Q: How does a binder cover a greasy patch rimmed with charged side chains? That is the problem posed by this site on Centrin-1, a calcium-binding protein.

The target: MASGFKKPSAASTGQKRKVAPKPELTEDQKQEVREAFDLFDVDGSGTIDAKELKVAMRALGFEPRKEEMKKMISEVDREGTGKISFNDFLAVMTQKMSEKDTKEEILKAFRLFDDDETGKISFKNLKRVANELGENLTDEELQEMIDEADRDGDGEVNEEEFLRIMKKTSLY

The starting minibinder: PLSAEEKERALEVLSRLRDEMSDDFYDALEDLFESDDYSREKFEEIIAEFKSRFAWNRLAYRAVAAQ

Co-folded model of the target and the binder:
Amino acid sequence: MASGFKKPSAASTGQKRKVAPKPELTEDQKQEVREAFDLFDVDGSGTIDAKELKVAMRALGFEPRKEEMKKMISEVDREGTGKISFNDFLAVMTQKMSEKDTKEEILKAFRLFDDDETGKISFKNLKRVANELGENLTDEELQEMIDEADRDGDGEVNEEEFLRIMKKTSLY
Amino acid sequence: PLSAEEKERALEVLSRLRDEMSDDFYDALEDLFESDDYSREKFEEIIAEFKSRFAWNRLAYRAVAAQ
């Protein structure tokens, strides 16, 4: 057998983006989201004012940035009604809770690199991990990895920088 | 900027490599080649960014898996 893989069709998909399947919240999480929504659905209409979205998310332990809020509101309130349904809120929170779980897994990896617990990944840390895994990365390649991740120019990679380079896209 | 012929040739090469790259890497290159703003510098910037991201993700995944 010369090859064990298939080439997928090259049909144009430039107008389509692959969307990862949305994870499903547990029933306990759904109840938590319902309770937070209900705090702001004061008239029982099944909707909350879009202005309350940030406060409702804070009730669930999230602190969204201003740019994140603008993006989220534009996605769920496309018609500009100023109202957000429970289903819209649930969809947003399902995505946010999934991203929190992903963040925790990324930070587990961060701690494996930062085995001397300095709060940063040094060149020494990175080289150790590469050697332990049997990766053939040169010192130049390792330094390039540090340089690309290091936004504040201190020569090491902190948690925020690591999270940024590990994330696929930013919704926030 | 790329001529129409150059764009077609670049996209043909990219299509042949589709299975060897992530969706976001493919999309970034496709967008660049289809744009009127192509430059060698922009191409090299995309390559460098994704090379570094792939190396970090590979090492992180393998380190966690080795636990």

A: It has to bury nonpolar surface while leaving charges with water or a partner. Every structure and outcome here reflects a prediction of the interface, not a laboratory measurement.

Q: The first step mutates the binder's second helix: arginine 53 to tryptophan and asparagine 57 to isoleucine. What happens?

A: The modelled interface deteriorates. The original residues touch the target's Ile165 and Met166 and hydrogen-bond to its Lys168 backbone. Losing that bond may matter, but the variant cannot be placed reliably.

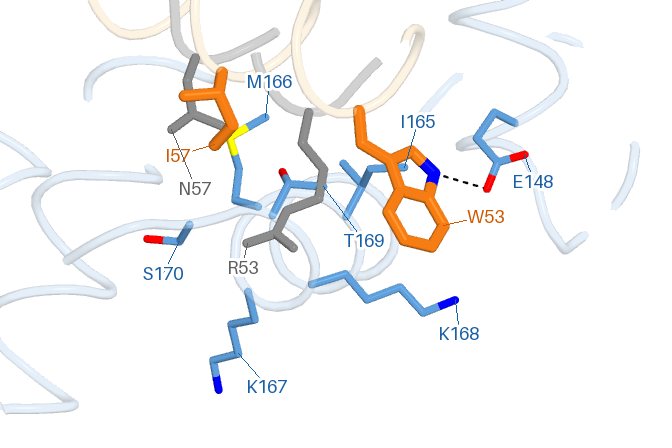
Arginine 53 to tryptophan and asparagine 57 to isoleucine near target Ile165 and Met166, with old side chains gray, new ones orange and target residues blue. Here and below, any dashes link polar atoms that lie close in one sampled model; only those that persist from model to model count as bonds in the text.

Q: Aspartate 19 to glycine, glutamate 30 to arginine and tryptophan 56 to phenylalanine?

A: This is predicted to bind worse than the start, with no dependable placement. Binder Trp56 fills a target pocket including Phe113, Leu126 and Phe162, while the other two hardly engage. Still, glycine could destabilize the first helix, so blame is unclear.

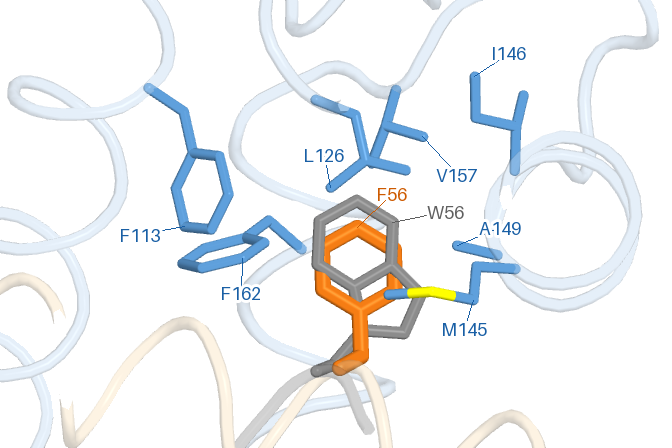
Tryptophan 56 to phenylalanine among target Phe113, Leu126 and Phe162.

Q: Tryptophan 56 to leucine, arginine 58 to leucine and arginine 62 to lysine?

A: It comes out far behind in the prediction, its position uncertain. The pocket residue shrinks, and both arginines that pair with target Glu135 are replaced.

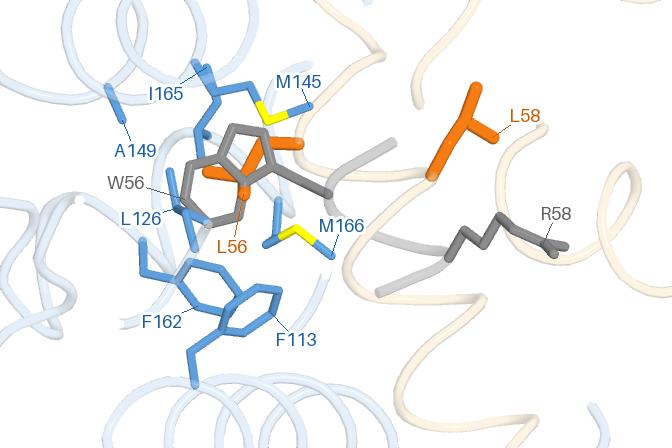
Tryptophan 56 and arginine 58, each to leucine, with target Phe113 and Met145.

Q: What about aspartate 24 to alanine with leucine 59 to proline?

A: Binding is far less likely, by the model, and no clear arrangement emerges. Binder Asp24 originally meets target Lys168, and Leu59 meets target Phe113 and Met145. Proline probably disrupts the helix.

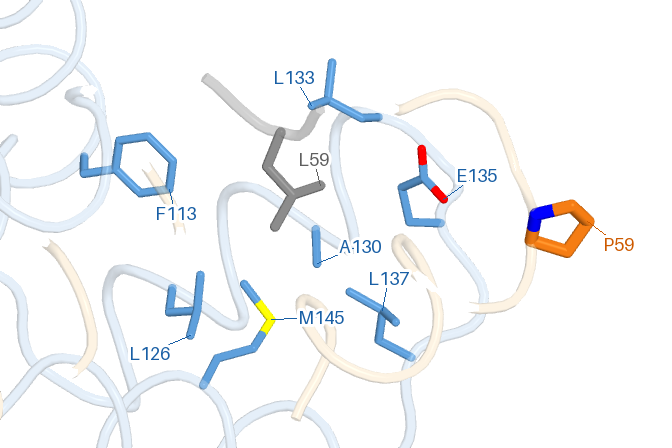
Leucine 59 to proline, overlaid on the earlier pose, near target Phe113 and Met145.

Q: Arginine 16 to methionine, lysine 51 to arginine and alanine 55 to arginine?

A: The modelled interface improves, making this the running best. The binder shifts, and its Arg55 keeps alanine's contact with target Met145 while reaching Leu137 and forming salt bridges to Glu141 and Glu144. Binder position 51, previously unengaged, also pairs with Glu144; position 16 stays free. Long positive side chains seem to suit this acidic rim.

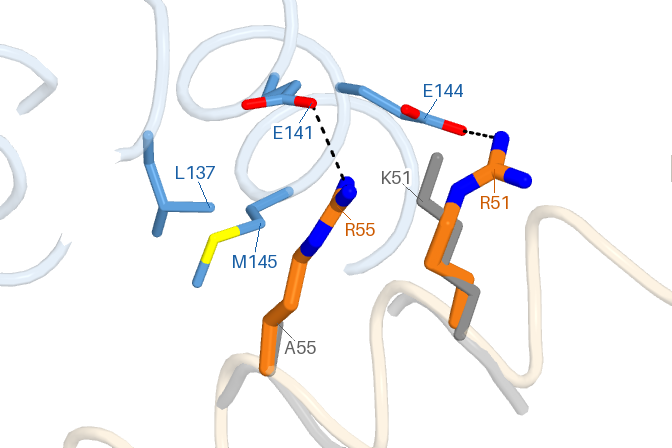
Alanine 55 and lysine 51, each to arginine, beside target Glu141 and Glu144.

Q: From there, glutamate 8 to arginine, alanine 48 to leucine and tryptophan 56 to phenylalanine?

A: The modelled interaction gets weaker. Phenylalanine touches less of the pocket and loses tryptophan's hydrogen bond to the target's Met145 backbone. Leucine rests against target Glu144 and Glu148, which alanine only grazes, and position 8 remains unengaged. No single cause is isolated.

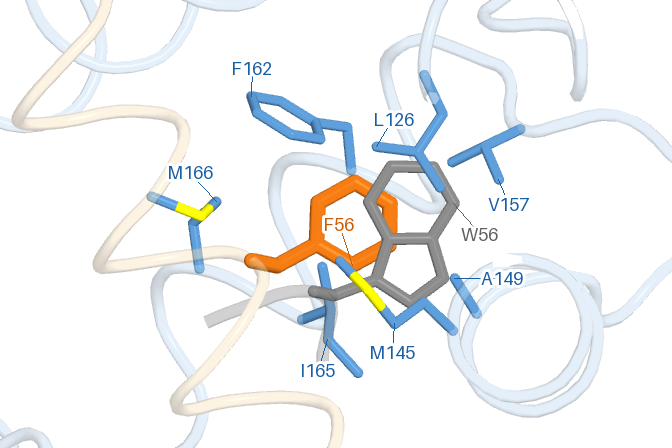
Tryptophan 56 to phenylalanine among target Leu126, Met145 and Phe162.

Q: Glutamate 49 to aspartate, arginine 51 to histidine and glutamine 67 to tyrosine?

A: Predicted binding is much worse, without a trustworthy placement. Mostly neutral histidine probably forfeits the bridge to target Glu144, and tyrosine may fit poorly where glutamine meets target Leu112.

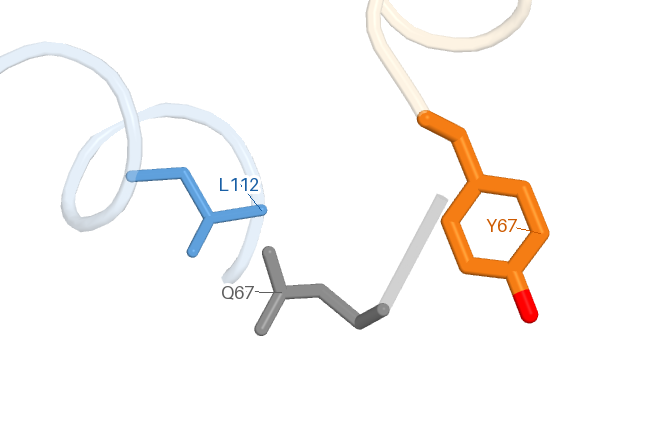
Glutamine 67 to tyrosine, overlaid on the earlier pose, beside target Leu112.

Q: Phenylalanine 54 to valine, alanine 60 to phenylalanine and valine 64 to aspartate?

A: This falls behind in the prediction. Position 54 makes no lasting contact. The new ring reaches target Ile106 and Ala109, but the binder shifts and its Arg53 and Asn57 lose packing. Aspartate trades valine's contact with Ala109 for likely repulsion from target Glu105.

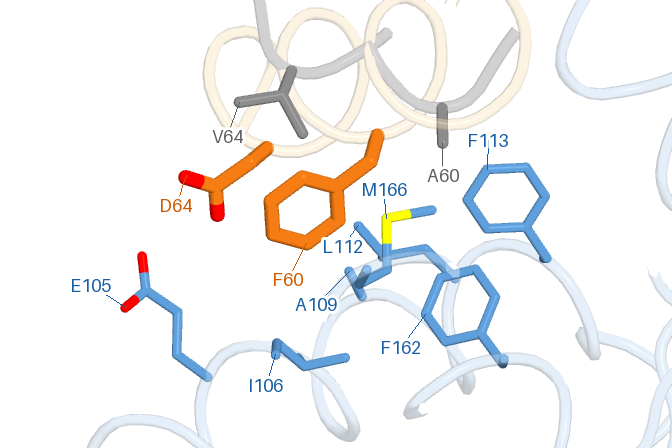
Alanine 60 to phenylalanine and valine 64 to aspartate near target Glu105 and Ala109.

Q: Serine 52 to histidine, alanine 60 to tryptophan and arginine 62 to asparagine?

A: The modelled interface deteriorates sharply, leaving no credible arrangement. The originals meet target Glu148, Met166 and Glu135 respectively; crowding and a lost salt bridge are plausible causes.

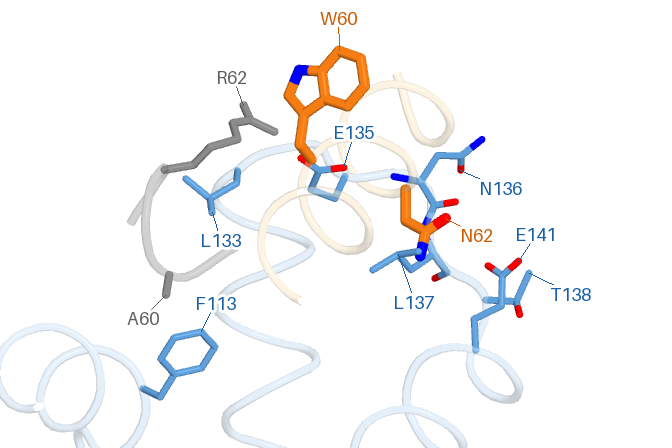
Alanine 60 to tryptophan and arginine 62 to asparagine, overlaid on the earlier pose, near target Phe113 and Glu135.

Q: How about phenylalanine 33 to arginine with alanine 48 to leucine?

A: This comes out ahead in the prediction and becomes the running best. Unlike phenylalanine, arginine touches target Ser3 and hydrogen-bonds to the Phe5 backbone, while leucine leans on target Glu144. The binder shifts, pairing its Arg9 with target Glu105 but giving up some second-helix packing. Engaging the first helix may explain the gain.

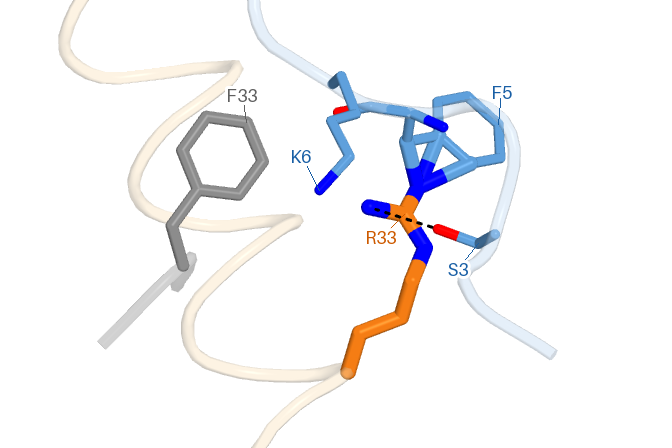
Phenylalanine 33 to arginine near target Ser3 and Phe5, with the old binder overlaid on the new pose.

Q: Arginine 33 to tyrosine, leucine 59 to tyrosine and arginine 62 to methionine?

A: The modelled interaction gets much weaker. Tyrosine at 59 touches more than leucine does, but hydrogen bonds to target Phe5 and Leu133 vanish, as do the salt bridges from binder positions 9 and 62. Extra packing apparently cannot compensate.

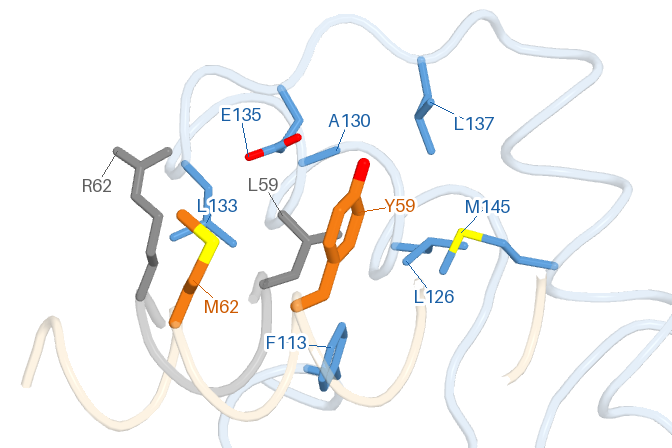
Leucine 59 to tyrosine and arginine 62 to methionine near target Leu133 and Glu135.

Q: Arginine 9 to glutamate, aspartate 19 to proline and arginine 62 to asparagine?

A: It is far less likely to bind, by the model. These arginines' bridges to target Glu105 and Glu135 disappear, and the first helix loses packing against target Glu105 and Ile106, perhaps distorted by proline.

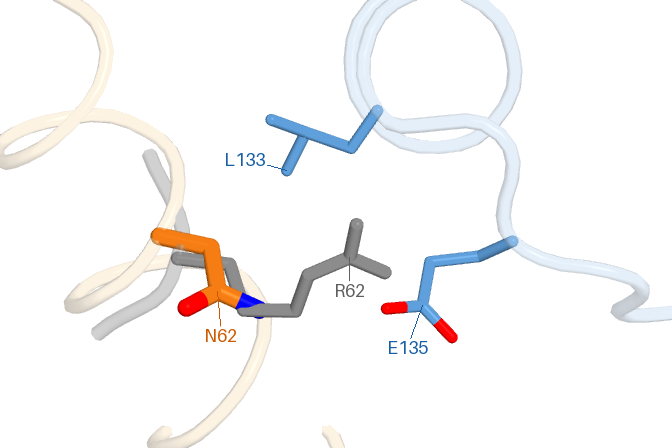
Arginine 62 to asparagine beside target Leu133 and Glu135.

Q: Methionine 16 to phenylalanine and arginine 51 to lysine?

A: The prediction is about level, so the running best stays. Methionine now touches target Ala20, and phenylalanine adds neighboring Pro21. Lysine keeps the bridge to target Glu144, suggesting either positive residue serves.

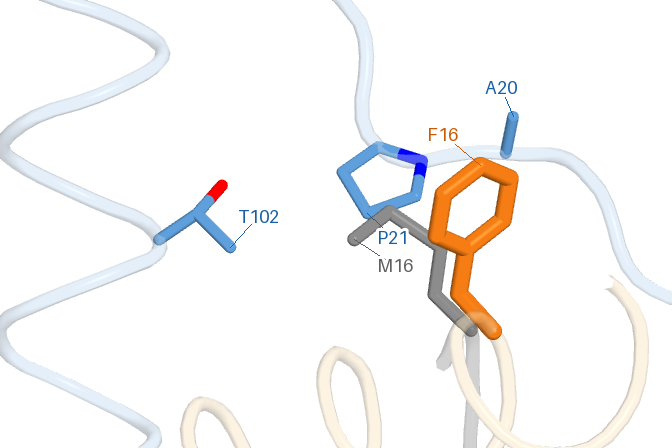
Methionine 16 to phenylalanine near target Ala20 and Pro21.

Q: Glutamate 6 to arginine, glutamate 12 to aspartate and leucine 48 to glutamate?

A: Predicted binding barely changes, and none is kept. Arginine sits near the target's like-charged Lys108, position 12 stays free, and leucine's contact with target Glu144 disappears, apparently at little cost.

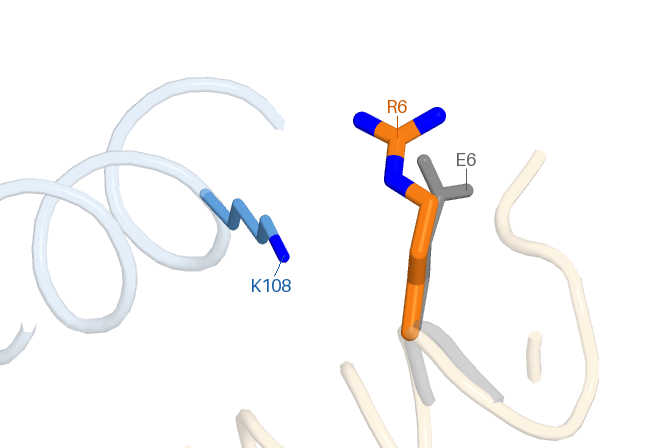
Glutamate 6 to arginine beside target Lys108.

Q: Tyrosine 26 to glutamate, aspartate 27 to arginine and aspartate 36 to proline?

A: The modelled interface holds roughly steady, leaving the running best in place. Packing against target Lys7 and Pro8 and a salt bridge to Lys7 are lost, so they seem dispensable. The proline falls in a loop without target contacts.

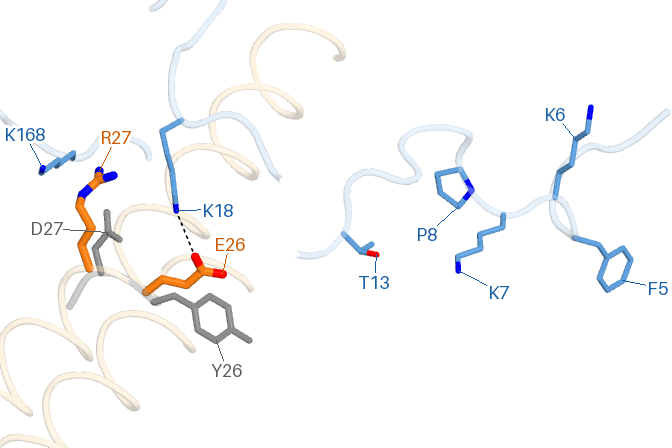
Tyrosine 26 to glutamate and aspartate 27 to arginine near target Lys7 and Pro8.

Q: Serine 22 to glutamate with tryptophan 56 to phenylalanine?

A: It roughly ties in the prediction and is not carried forward. Position 22 stays unengaged. Phenylalanine again loses the hydrogen bond and some packing, though it retains target Ala149 this time. The smaller ring appears tolerable in this setting.

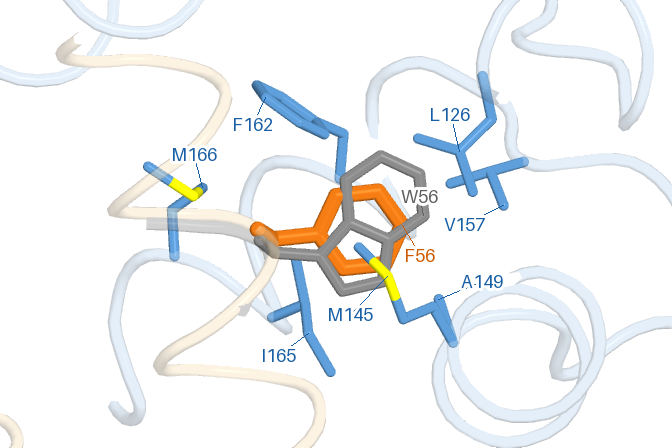
Tryptophan 56 to phenylalanine among target Met145, Ala149 and Phe162.

Q: Glutamate 6 to arginine, leucine 17 to phenylalanine and leucine 29 to aspartate?

A: This is predicted to bind far worse. The leucines' contacts with target Ile106, Lys167 and Phe5 disappear, no replacement engages, and binder Arg9 loses its bridge. Added bulk and charge may dislodge the first helix.

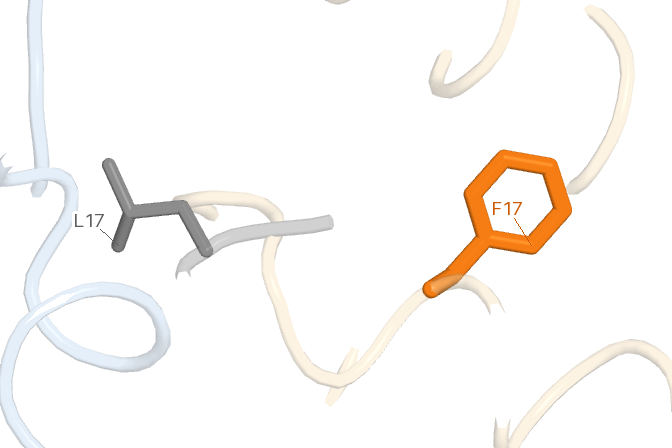
Leucine 17 to phenylalanine, with the old binder overlaid on the new pose and no target residue close enough to draw.

Q: Which design is best overall?

A: The one from step ten, far ahead of the start in the prediction, with a confidently modelled interface. It carries the new Met16, Arg33, Leu48, Arg51 and Arg55.

Its sequence: PLSAEEKERALEVLSMLRDEMSDDFYDALEDLRESDDYSREKFEEIILEFRSRFRWNRLAYRAVAAQ

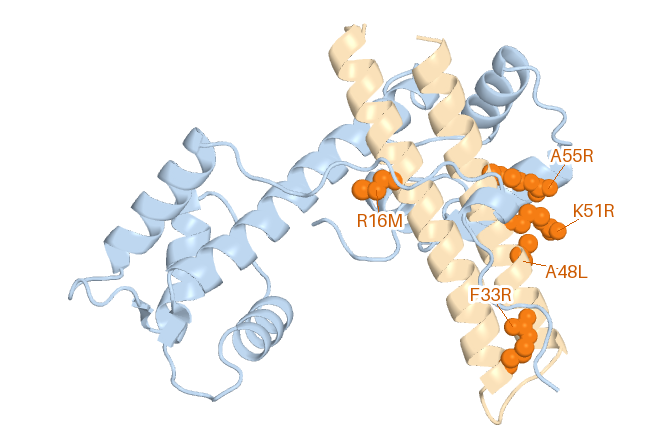
The final complex, with target pale blue, binder pale orange and side chains changed from the start as orange spheres.

Q: So what does this target want from a binder?

A: The predictions favor a helix with a nonpolar face: an aromatic at 56 in the pocket, supported by Leu59 and Val64. Tryptophan fills the pocket most fully, though phenylalanine can suffice. Around these, positive side chains at 51 and 55 pair with the target's Glu141 and Glu144 rim, and arginines at 58 and 62 with its Glu135. Every replacement of binder Arg62 accompanies a large predicted loss, although none occurs alone. On the first helix, the favored design uses Arg9, Leu17, Leu29 and Arg33.

The predictions discourage proline within helices, acidic residues at 9, 29 or 64, and bulky rings at 60. Since these mutations come in groups, each preference remains an inference.